# Nanobody substitutions against a Eubacteriales transglycosylase

The surface covered by this nanobody (VHH) ran across β-strands, neighbouring loops and a helical face of a Eubacteriales transglycosylase, whose sequence here may represent just one domain. No binding was measured: all structures and outcomes below came from a model that predicts structure.

Target sequence: MEKKFNEEVYRNGSEVVCDACGSVIKHINVKARIIARQAEGFNVTEQYFACQECGKKYTVMIVDHEMQFLIQKRQQVERQIKLHRQIRSRAQTIQRLVTKIEKIKKQQEERMIMLKEQYKEEIES

Starting nanobody: EVQLVESGGGLVQAGGSLRLSCVASGISVDGNAFAWYRQPPGNERDWVATIDDEGTEYADSVKGRFTVSRDNAKNTLYLQMNSLEPEDTATYYCWDYLNLIWGQGTLVTVSS

Folding the sequences together gives this model.
């Protein structure tokens, strides 16, 4: 279904309009639910929000073990950048960390594409 | 700011019981998914139990002995541990699936 809303609109803070009922979604409240078990006791979750008027669900992210690792790694690098800026480290040092974040974000995007296909039935139910 | 604070760990004899708590702030335990994990000394973190609005699930090694629950009014998760064995010795952590954060952990030592 072609729609006014997509995940990029949410991420950029643009006005969000529900593509099922036309309502403006004013307060995006992201929740997590378990949609599958992965090997060795890891759970796969869907992060989502719902239109407050019609209840249509919008998937923000699917988090499996690898996605969790990527997110935590990115957060660690973000903390390193904050520290380096606070102590006024050289610009080249900070730039290397920024480049590392960009690489991790690309890996997350690639993983999200695979996960959306793998769990298509679970996220549509 | 989201925080998870575990408590209730300590030294207990084999066969005994202990109840762990995980107090959440900045996130509601109602309507969200959480888990208990444990890390035995010198080992990786192992999944113990999960709770969400659909119900609960347990690792085979604890099924029938451990019960996860929540108190929405106190915004707190519980792990009731019965029939404890020395192999249950570990630091226990709660996990927030939405924000992808751990608590600081609480140590449980089961002596024989």
């Amino acid at each position: 279904m072609e729609k006014k809303f997509n995940e990029e609109v949410y991420r950029n803070g643009s006005e969000v309009v529900c593509d099922a009922c036309g309502s403006v979604i004013k307060h995006i409240n992201v929740k997590a639910r378990i949609i599958a078990r992965q090997a060795e006791g890891f759970n796969v979750t869907e992060q989502y929000f719902a239109c407050q008027e019609c209840g249509k669900k919008y998937t923000v992210m699917i988090v499996d073990h690898e996605m969790q690792f990527l997110i935590q790694k990115r957060q660690q690098v973000e903390r390193q950048i904050k520290l380096h800026r606070q102590i006024r480290s050289r610009a080249q040092t900070i730039q290397r960390l920024v480049t590392k974040i960009e690489k991790i974000k690309k890996q997350q995007e690639e993983r999200m594409i695979m996960l959306k296909e793998q769990y298509k039935e679970e996220i549509e139910s | 700011e989201v925080q998870l604070v575990e408590s209730g760990g300590g030294l207990v004899q084999a066969g005994g019981s202990l109840r762990l708590s995980c107090v959440a702030s900045g996130i509601s335990v109602d309507g969200n998914a959480f888990a208990w994990y444990r890390q035995p000394p010198g080992n990786e973190r192992d999944w113990v139990a999960t709770i969400d609005d659909e119900g609960t699930e347990y690792a085979d090694s604890v099924k029938g002995r451990f019960t996860v629950s929540r108190d929405n009014a106190k915004n707190t998760l519980y792990l009731q541990m019965n029939s404890l064995e020395p192999e249950d010795t570990a630091t226990y952590y709660c996990w927030d699936y939405l924000n992808l954060i751990w608590g600081q952990g609480t140590l449980v030592t089961v002596s024989s």

Residues are numbered sequentially along each chain, without an antibody numbering scheme. In the starting complex, the binder's Ala33 (CDR1), Thr50 and Asp52 (CDR2) gathered around target Ile34, on a strand. Binder Glu57 and framework Trp47 met the target loop carrying Arg37. In the binder's CDR3, Tyr97 and Leu98 lay across the strands, while Trp95 and Leu100 reached the helical residues Gln68 and Ile71.

A script chose the substitutions, and each trial was built on and compared with the best design so far.

## Trial 1: Asn32→Ile

Asn32→Ile, in CDR1, ranked worse than the starting design. The asparagine had only grazed target Lys31 and Ala32, and with isoleucine the model could not place the binder confidently. So light a contact explained little, though a branched hydrocarbon may have suited the exposed strand backbone less well than a polar amide.

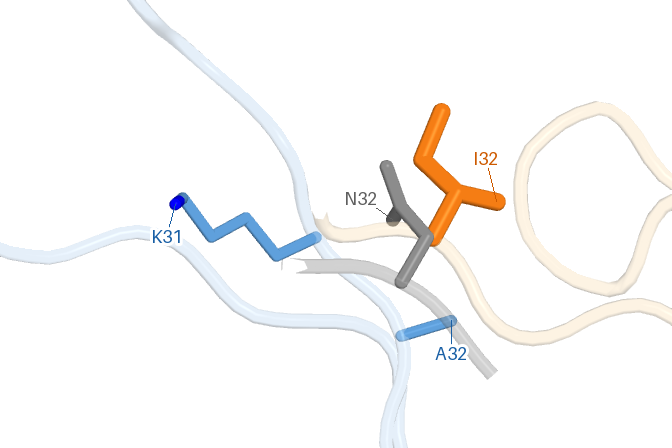
Asn32→Ile beside target Lys31 and Ala32, with the old side chain gray, the new one orange and target residues blue. In every panel, a dashed line is a polar contact in that particular model; some don't hold up in repeat predictions, and the text doesn't count them.

## Trial 2: Thr50→Ile

With Thr50→Ile in CDR2, predicted affinity fell. Threonine had rested against target Ile34 and hydrogen-bonded to target Asn43. Isoleucine kept the branched shape but was larger and had no hydroxyl, so lost polar pairing or crowding could account for the uncertain pose that resulted.

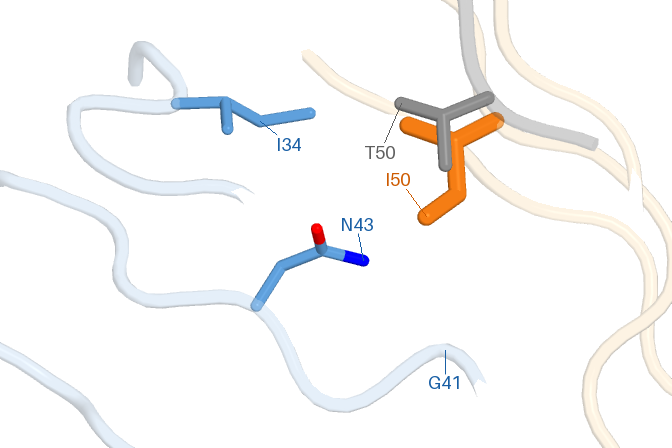
Thr50→Ile with target Ile34, Gly41 and Asn43.

## Trial 3: Tyr97→Phe + Leu98→Phe

The CDR3 pair Tyr97→Phe + Leu98→Phe came out behind in the prediction. Tyrosine had lain against target Ile34, Asn43 and Thr45, with a hydrogen bond to Asn43. Leucine had fitted among target Val30, Lys31, Ala32 and Gln47, and both binder residues had made backbone hydrogen bonds to Gln47.

The variant had no reliable pose. One substitution removed a hydroxyl and the other put a broad, rigid ring into the leucine's space; either or both could have been responsible.

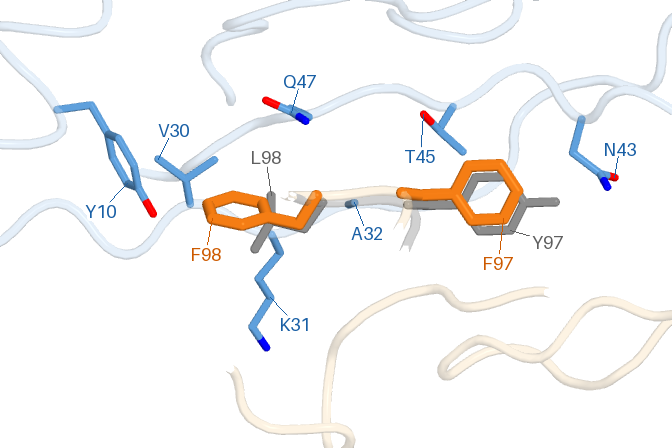
Tyr97→Phe + Leu98→Phe with target residues including Val30, Ala32, Asn43, Thr45 and Gln47.

## Trial 4: Leu98→Glu

Leu98→Glu ranked far worse. The leucine's contacts around target Val30 and Ala32 gave way to a complex the model could not settle. A carboxylate is costly to strip of water, and nearby target Lys31 apparently did not compensate for bringing one onto this nonpolar patch.

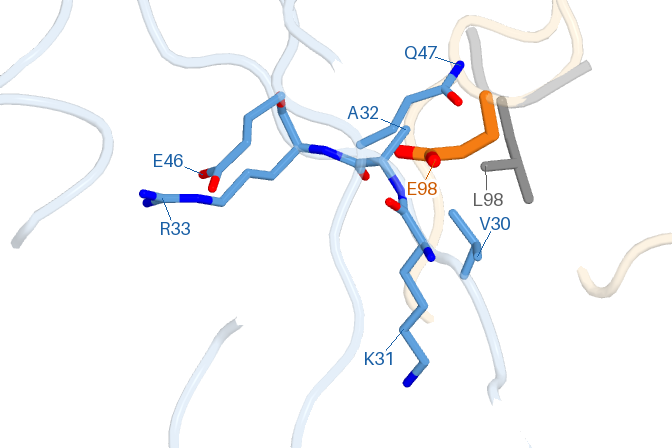
Leu98→Glu laid onto the earlier design's pose, near target Val30, Lys31, Ala32 and Gln47.

## Trial 5: Trp95→Tyr

The modelled interaction got weaker with Trp95→Tyr. This CDR3 tryptophan had leaned on Gln68 of the target helix, and its replacement left the binder's position in doubt. Tyrosine was still aromatic, but its single ring probably covered the glutamine less well, or gave the CDR3 loop less support.

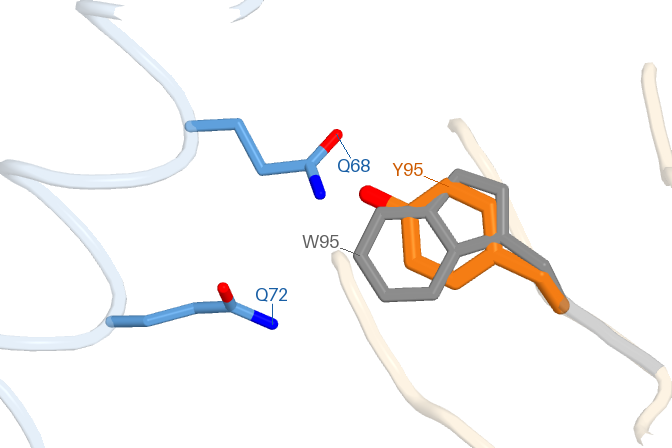
Trp95→Tyr laid onto the earlier design's pose, beside target Gln68 and Gln72.

## Trial 6: Tyr97→Ser

Predicted affinity was much lower for Tyr97→Ser, and no dependable pose emerged. Serine retained a hydroxyl, but held it close to the backbone. It likely could neither cover target Ile34 and Thr45 nor reach target Asn43 as the tyrosine had.

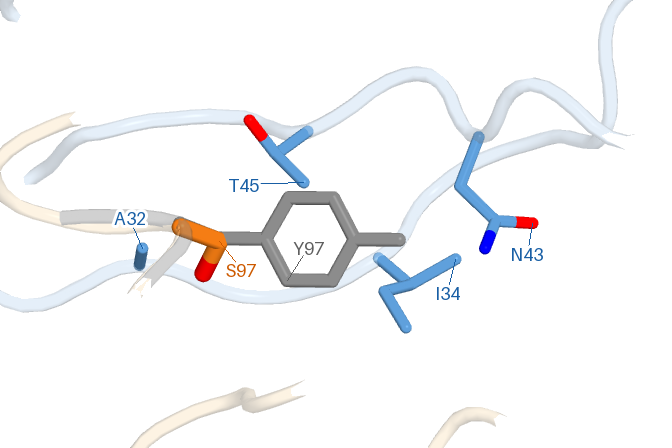
Tyr97→Ser laid onto the earlier design's pose, with target Ala32, Ile34, Asn43 and Thr45.

## Trial 7: Trp95→Asn

Trp95→Asn came out far behind in the prediction. The indole's contact with target Gln68 was replaced by no arrangement the model trusted. Although asparagine can hydrogen-bond with glutamine, it did less well here than tyrosine, suggesting that broad ring surface mattered more than polar pairing.

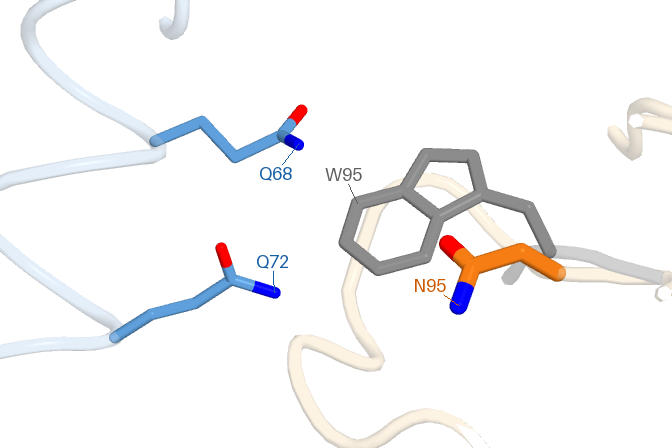
Trp95→Asn laid onto the earlier design's pose, near target Gln68 and Gln72.

## Trial 8: Asp52→Asn + Leu100→Ile

Together, Asp52→Asn + Leu100→Ile ranked worse. In CDR2, the aspartate had touched target Ile34; in CDR3, the leucine had met target Val63 and Ile71. The variant could not be docked with confidence. It had lost a negative charge and shifted a hydrophobic branch at once, so this trial could not assign the loss to either.

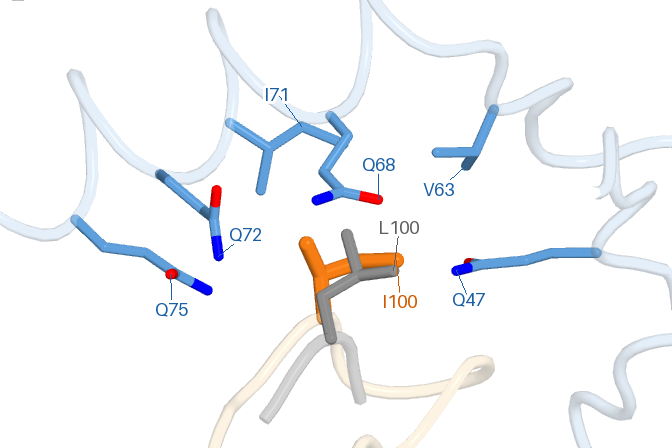
Leu100→Ile with target residues including Val63, Gln68, Ile71 and Gln72.

## Trial 9: Leu98→Met

Leu98→Met lowered predicted affinity and left the pose unresolved. Methionine preserved the hydrophobic character, which may be why it cost less than glutamate. Its flexible, unbranched chain presumably filled the space by target Val30, Ala32 and Gln47 less snugly than leucine. The starting sequence remained the best design so far.

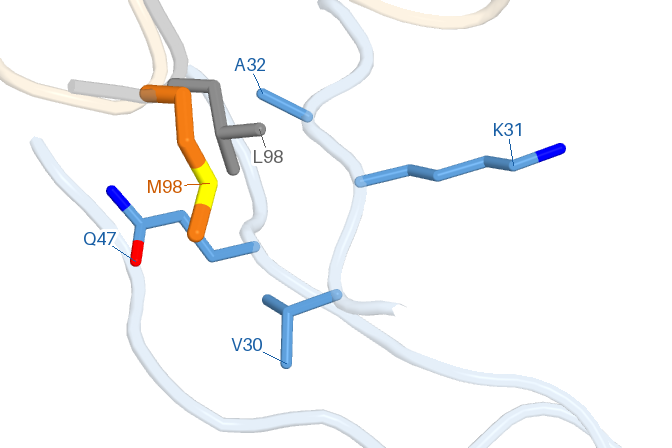
Leu98→Met among target Val30, Lys31, Ala32 and Gln47.

## Trial 10: Ser28→Thr + Thr56→Pro

The modelled interaction got stronger with Ser28→Thr + Thr56→Pro, and both were carried forward. Neither position 28 in CDR1 nor position 56 in CDR2 held a lasting contact with the target, before or after, so contacts did not explain the gain. Proline restricts the backbone and threonine is more constrained than serine; either might have steadied its loop, but they were not tested separately.

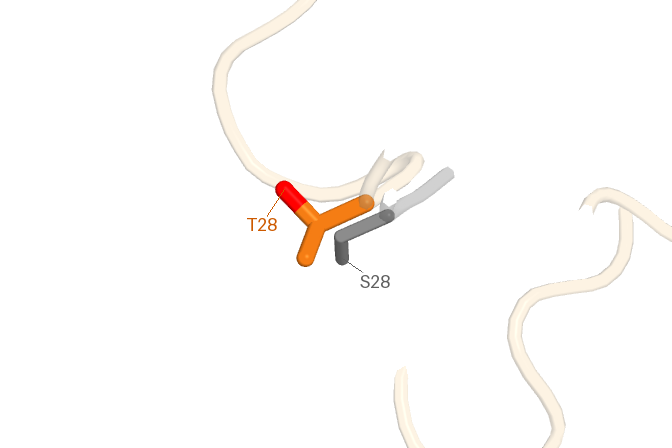
Ser28→Thr, with no target residue near enough to be drawn.

## Trial 11: Leu98→Gln

Against this new best design so far, Leu98→Gln ranked far worse. The leucine's fit around target Val30 and Ala32 was again replaced by an uncertain pose. Glutamine resembled glutamate without the charge, so its similar result suggested that polarity itself was unwelcome on this patch.

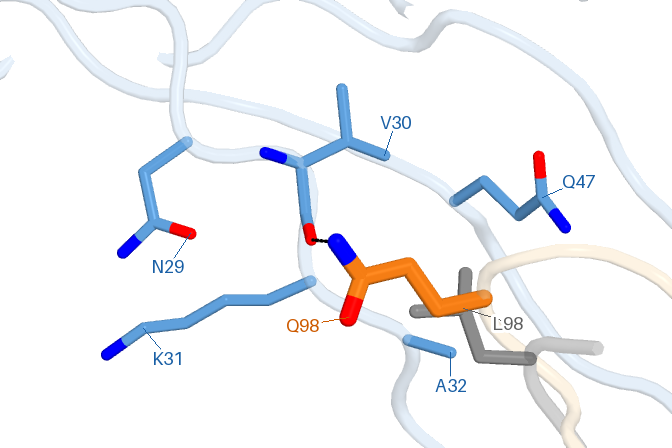
Leu98→Gln with target Asn29, Val30, Lys31, Ala32 and Gln47.

## Trial 12: Glu54→Ile

Predicted affinity rose with Glu54→Ile in CDR2, and the substitution was kept. The glutamate had only brushed target Arg33, and the isoleucine made no persistent target contact.

The differences lay elsewhere. Binder Asp52 gained a salt bridge with target Arg37 while losing a hydrogen bond to the backbone of target Ile34. Binder Tyr97 gained a hydrogen bond to the backbone of target Gly41, and binder Thr50 lost its contact with Ile34. The benefit therefore seemed indirect, perhaps from the binder settling toward the target's Arg37 loop.

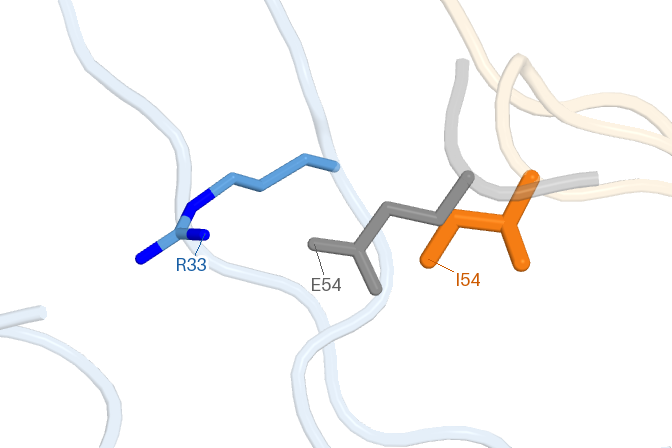
Glu54→Ile near target Arg33.

## Trial 13: Glu57→Asp + Leu100→Gln

Glu57→Asp + Leu100→Gln came out behind in the prediction, although both positions kept their partners. The shorter acid in CDR2 still touched and formed a salt bridge with target Arg37. The glutamine lay against target Gln68 and Ile71, where the leucine had by then been sitting.

Elsewhere, binder Tyr97 lost its bond to target Gly41, while binder Thr50 and Asp52 recovered their earlier interactions with target Ile34. This partial reversal of the previous shift may have contributed, as may a polar amide against Ile71, but the two substitutions could not be separated.

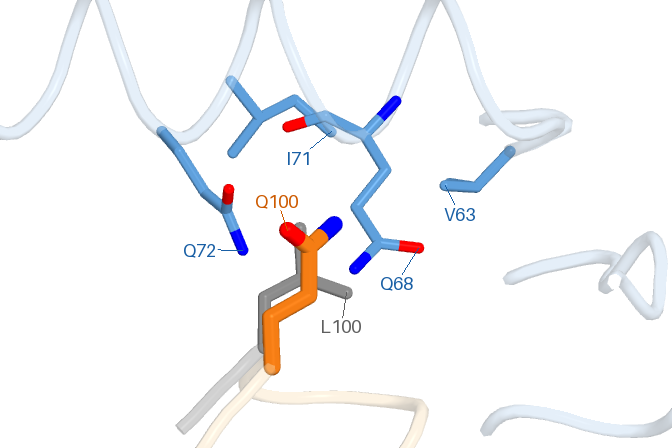
Leu100→Gln with target Val63, Gln68, Ile71 and Gln72.

## Trial 14: Leu100→Ile

On its own, Leu100→Ile ranked better and became part of the best design so far. Isoleucine kept the leucine's contacts with target Gln68 and Ile71 and added Gln72, while neighbouring binder Asn99 gained a backbone hydrogen bond to target Gln75. Branching nearer the backbone appeared to seat CDR3 more fully along the helix.

This cast suspicion on Asp52→Asn in trial 8, though the binder had changed at other positions since then.

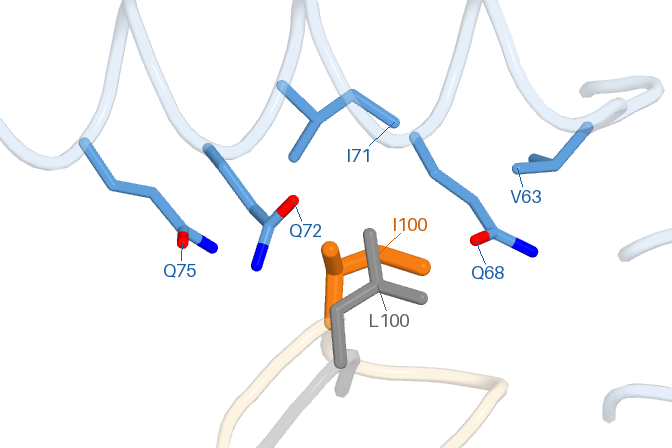
Leu100→Ile beside target Val63, Gln68, Ile71, Gln72 and Gln75.

## Trial 15: Tyr97→Thr

Tyr97→Thr made the modelled interaction much weaker. Tyrosine had been hydrogen-bonding to target Asn43 and the Gly41 backbone while lying against Asn43 and Thr45; with threonine, no credible placement was found. As with serine, a short hydroxyl-bearing side chain seemed unable to replace the ring's reach and surface.

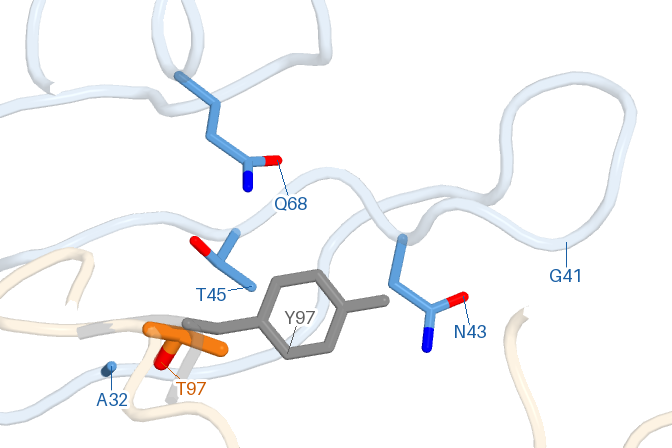
Tyr97→Thr with target residues including Gly41, Asn43 and Thr45.

## Trial 16: Ile100→Gln

Predicted affinity fell sharply with Ile100→Gln. Isoleucine had spanned target Gln68, Ile71 and Gln72, whereas glutamine touched only Ile71. Despite the glutamines on this helix, the site apparently favored compact hydrocarbon against their aliphatic stems over another amide. That agreed with the direction of trial 13.

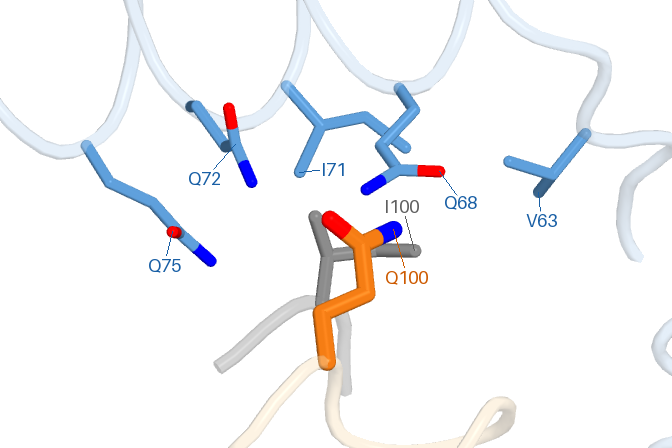
Ile100→Gln with target Val63, Gln68, Ile71, Gln72 and Gln75.

## The resulting design

The best design overall came from trial 14 and carried Ser28→Thr + Glu54→Ile + Thr56→Pro + Leu100→Ile. It ranked far better than the start, and its interface was predicted with confidence. Of the substituted residues, only Ile100 steadily touched the target.

Final nanobody: EVQLVESGGGLVQAGGSLRLSCVASGITVDGNAFAWYRQPPGNERDWVATIDDIGPEYADSVKGRFTVSRDNAKNTLYLQMNSLEPEDTATYYCWDYLNIIWGQGTLVTVSS

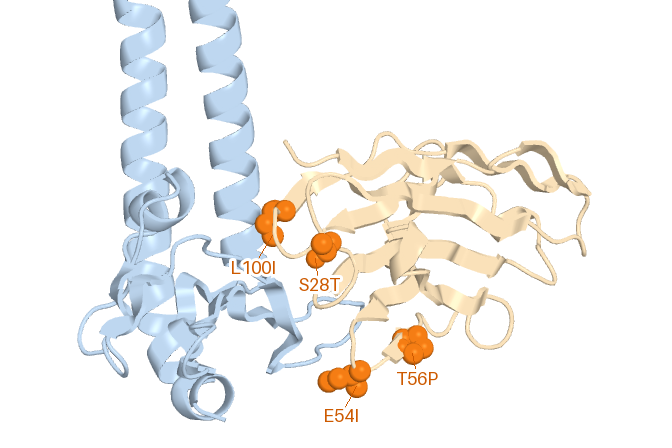
The whole final complex, with the target pale blue, the binder pale orange and side chains that differ from the start as orange spheres.

## What the predictions favor on this target

On the target's strands, the predictions favored leucine at binder position 98, fitted against Val30, Lys31, Ala32 and Gln47, and tyrosine at 97, able to cover Thr45 and hydrogen-bond to Asn43 and the Gly41 backbone. Binder Asn32 and Ala33 secured the strand through hydrogen bonds to target Ala32. On the helix, the preference was for a large aromatic at binder position 95, with tryptophan the best tried, and a branched hydrophobe at 100, preferably isoleucine, against target Gln68, Ile71 and Gln72.

At the target loop, the final model paired Arg37 with the binder's acidic Asp52 and Glu57, and placed binder Trp47 against Glu40 and Gly41. Keeping both acids looked prudent, although neither was changed alone.

The predictions argued most strongly against polar or charged side chains at binder position 98, small ones at 95 and 97, and glutamine at 100. They also disfavored methionine at 98 and isoleucine at 32 or 50. They favored preserving the aromatic and leucine core of CDR3, with room for change at position 100 and at loop positions just outside the interface.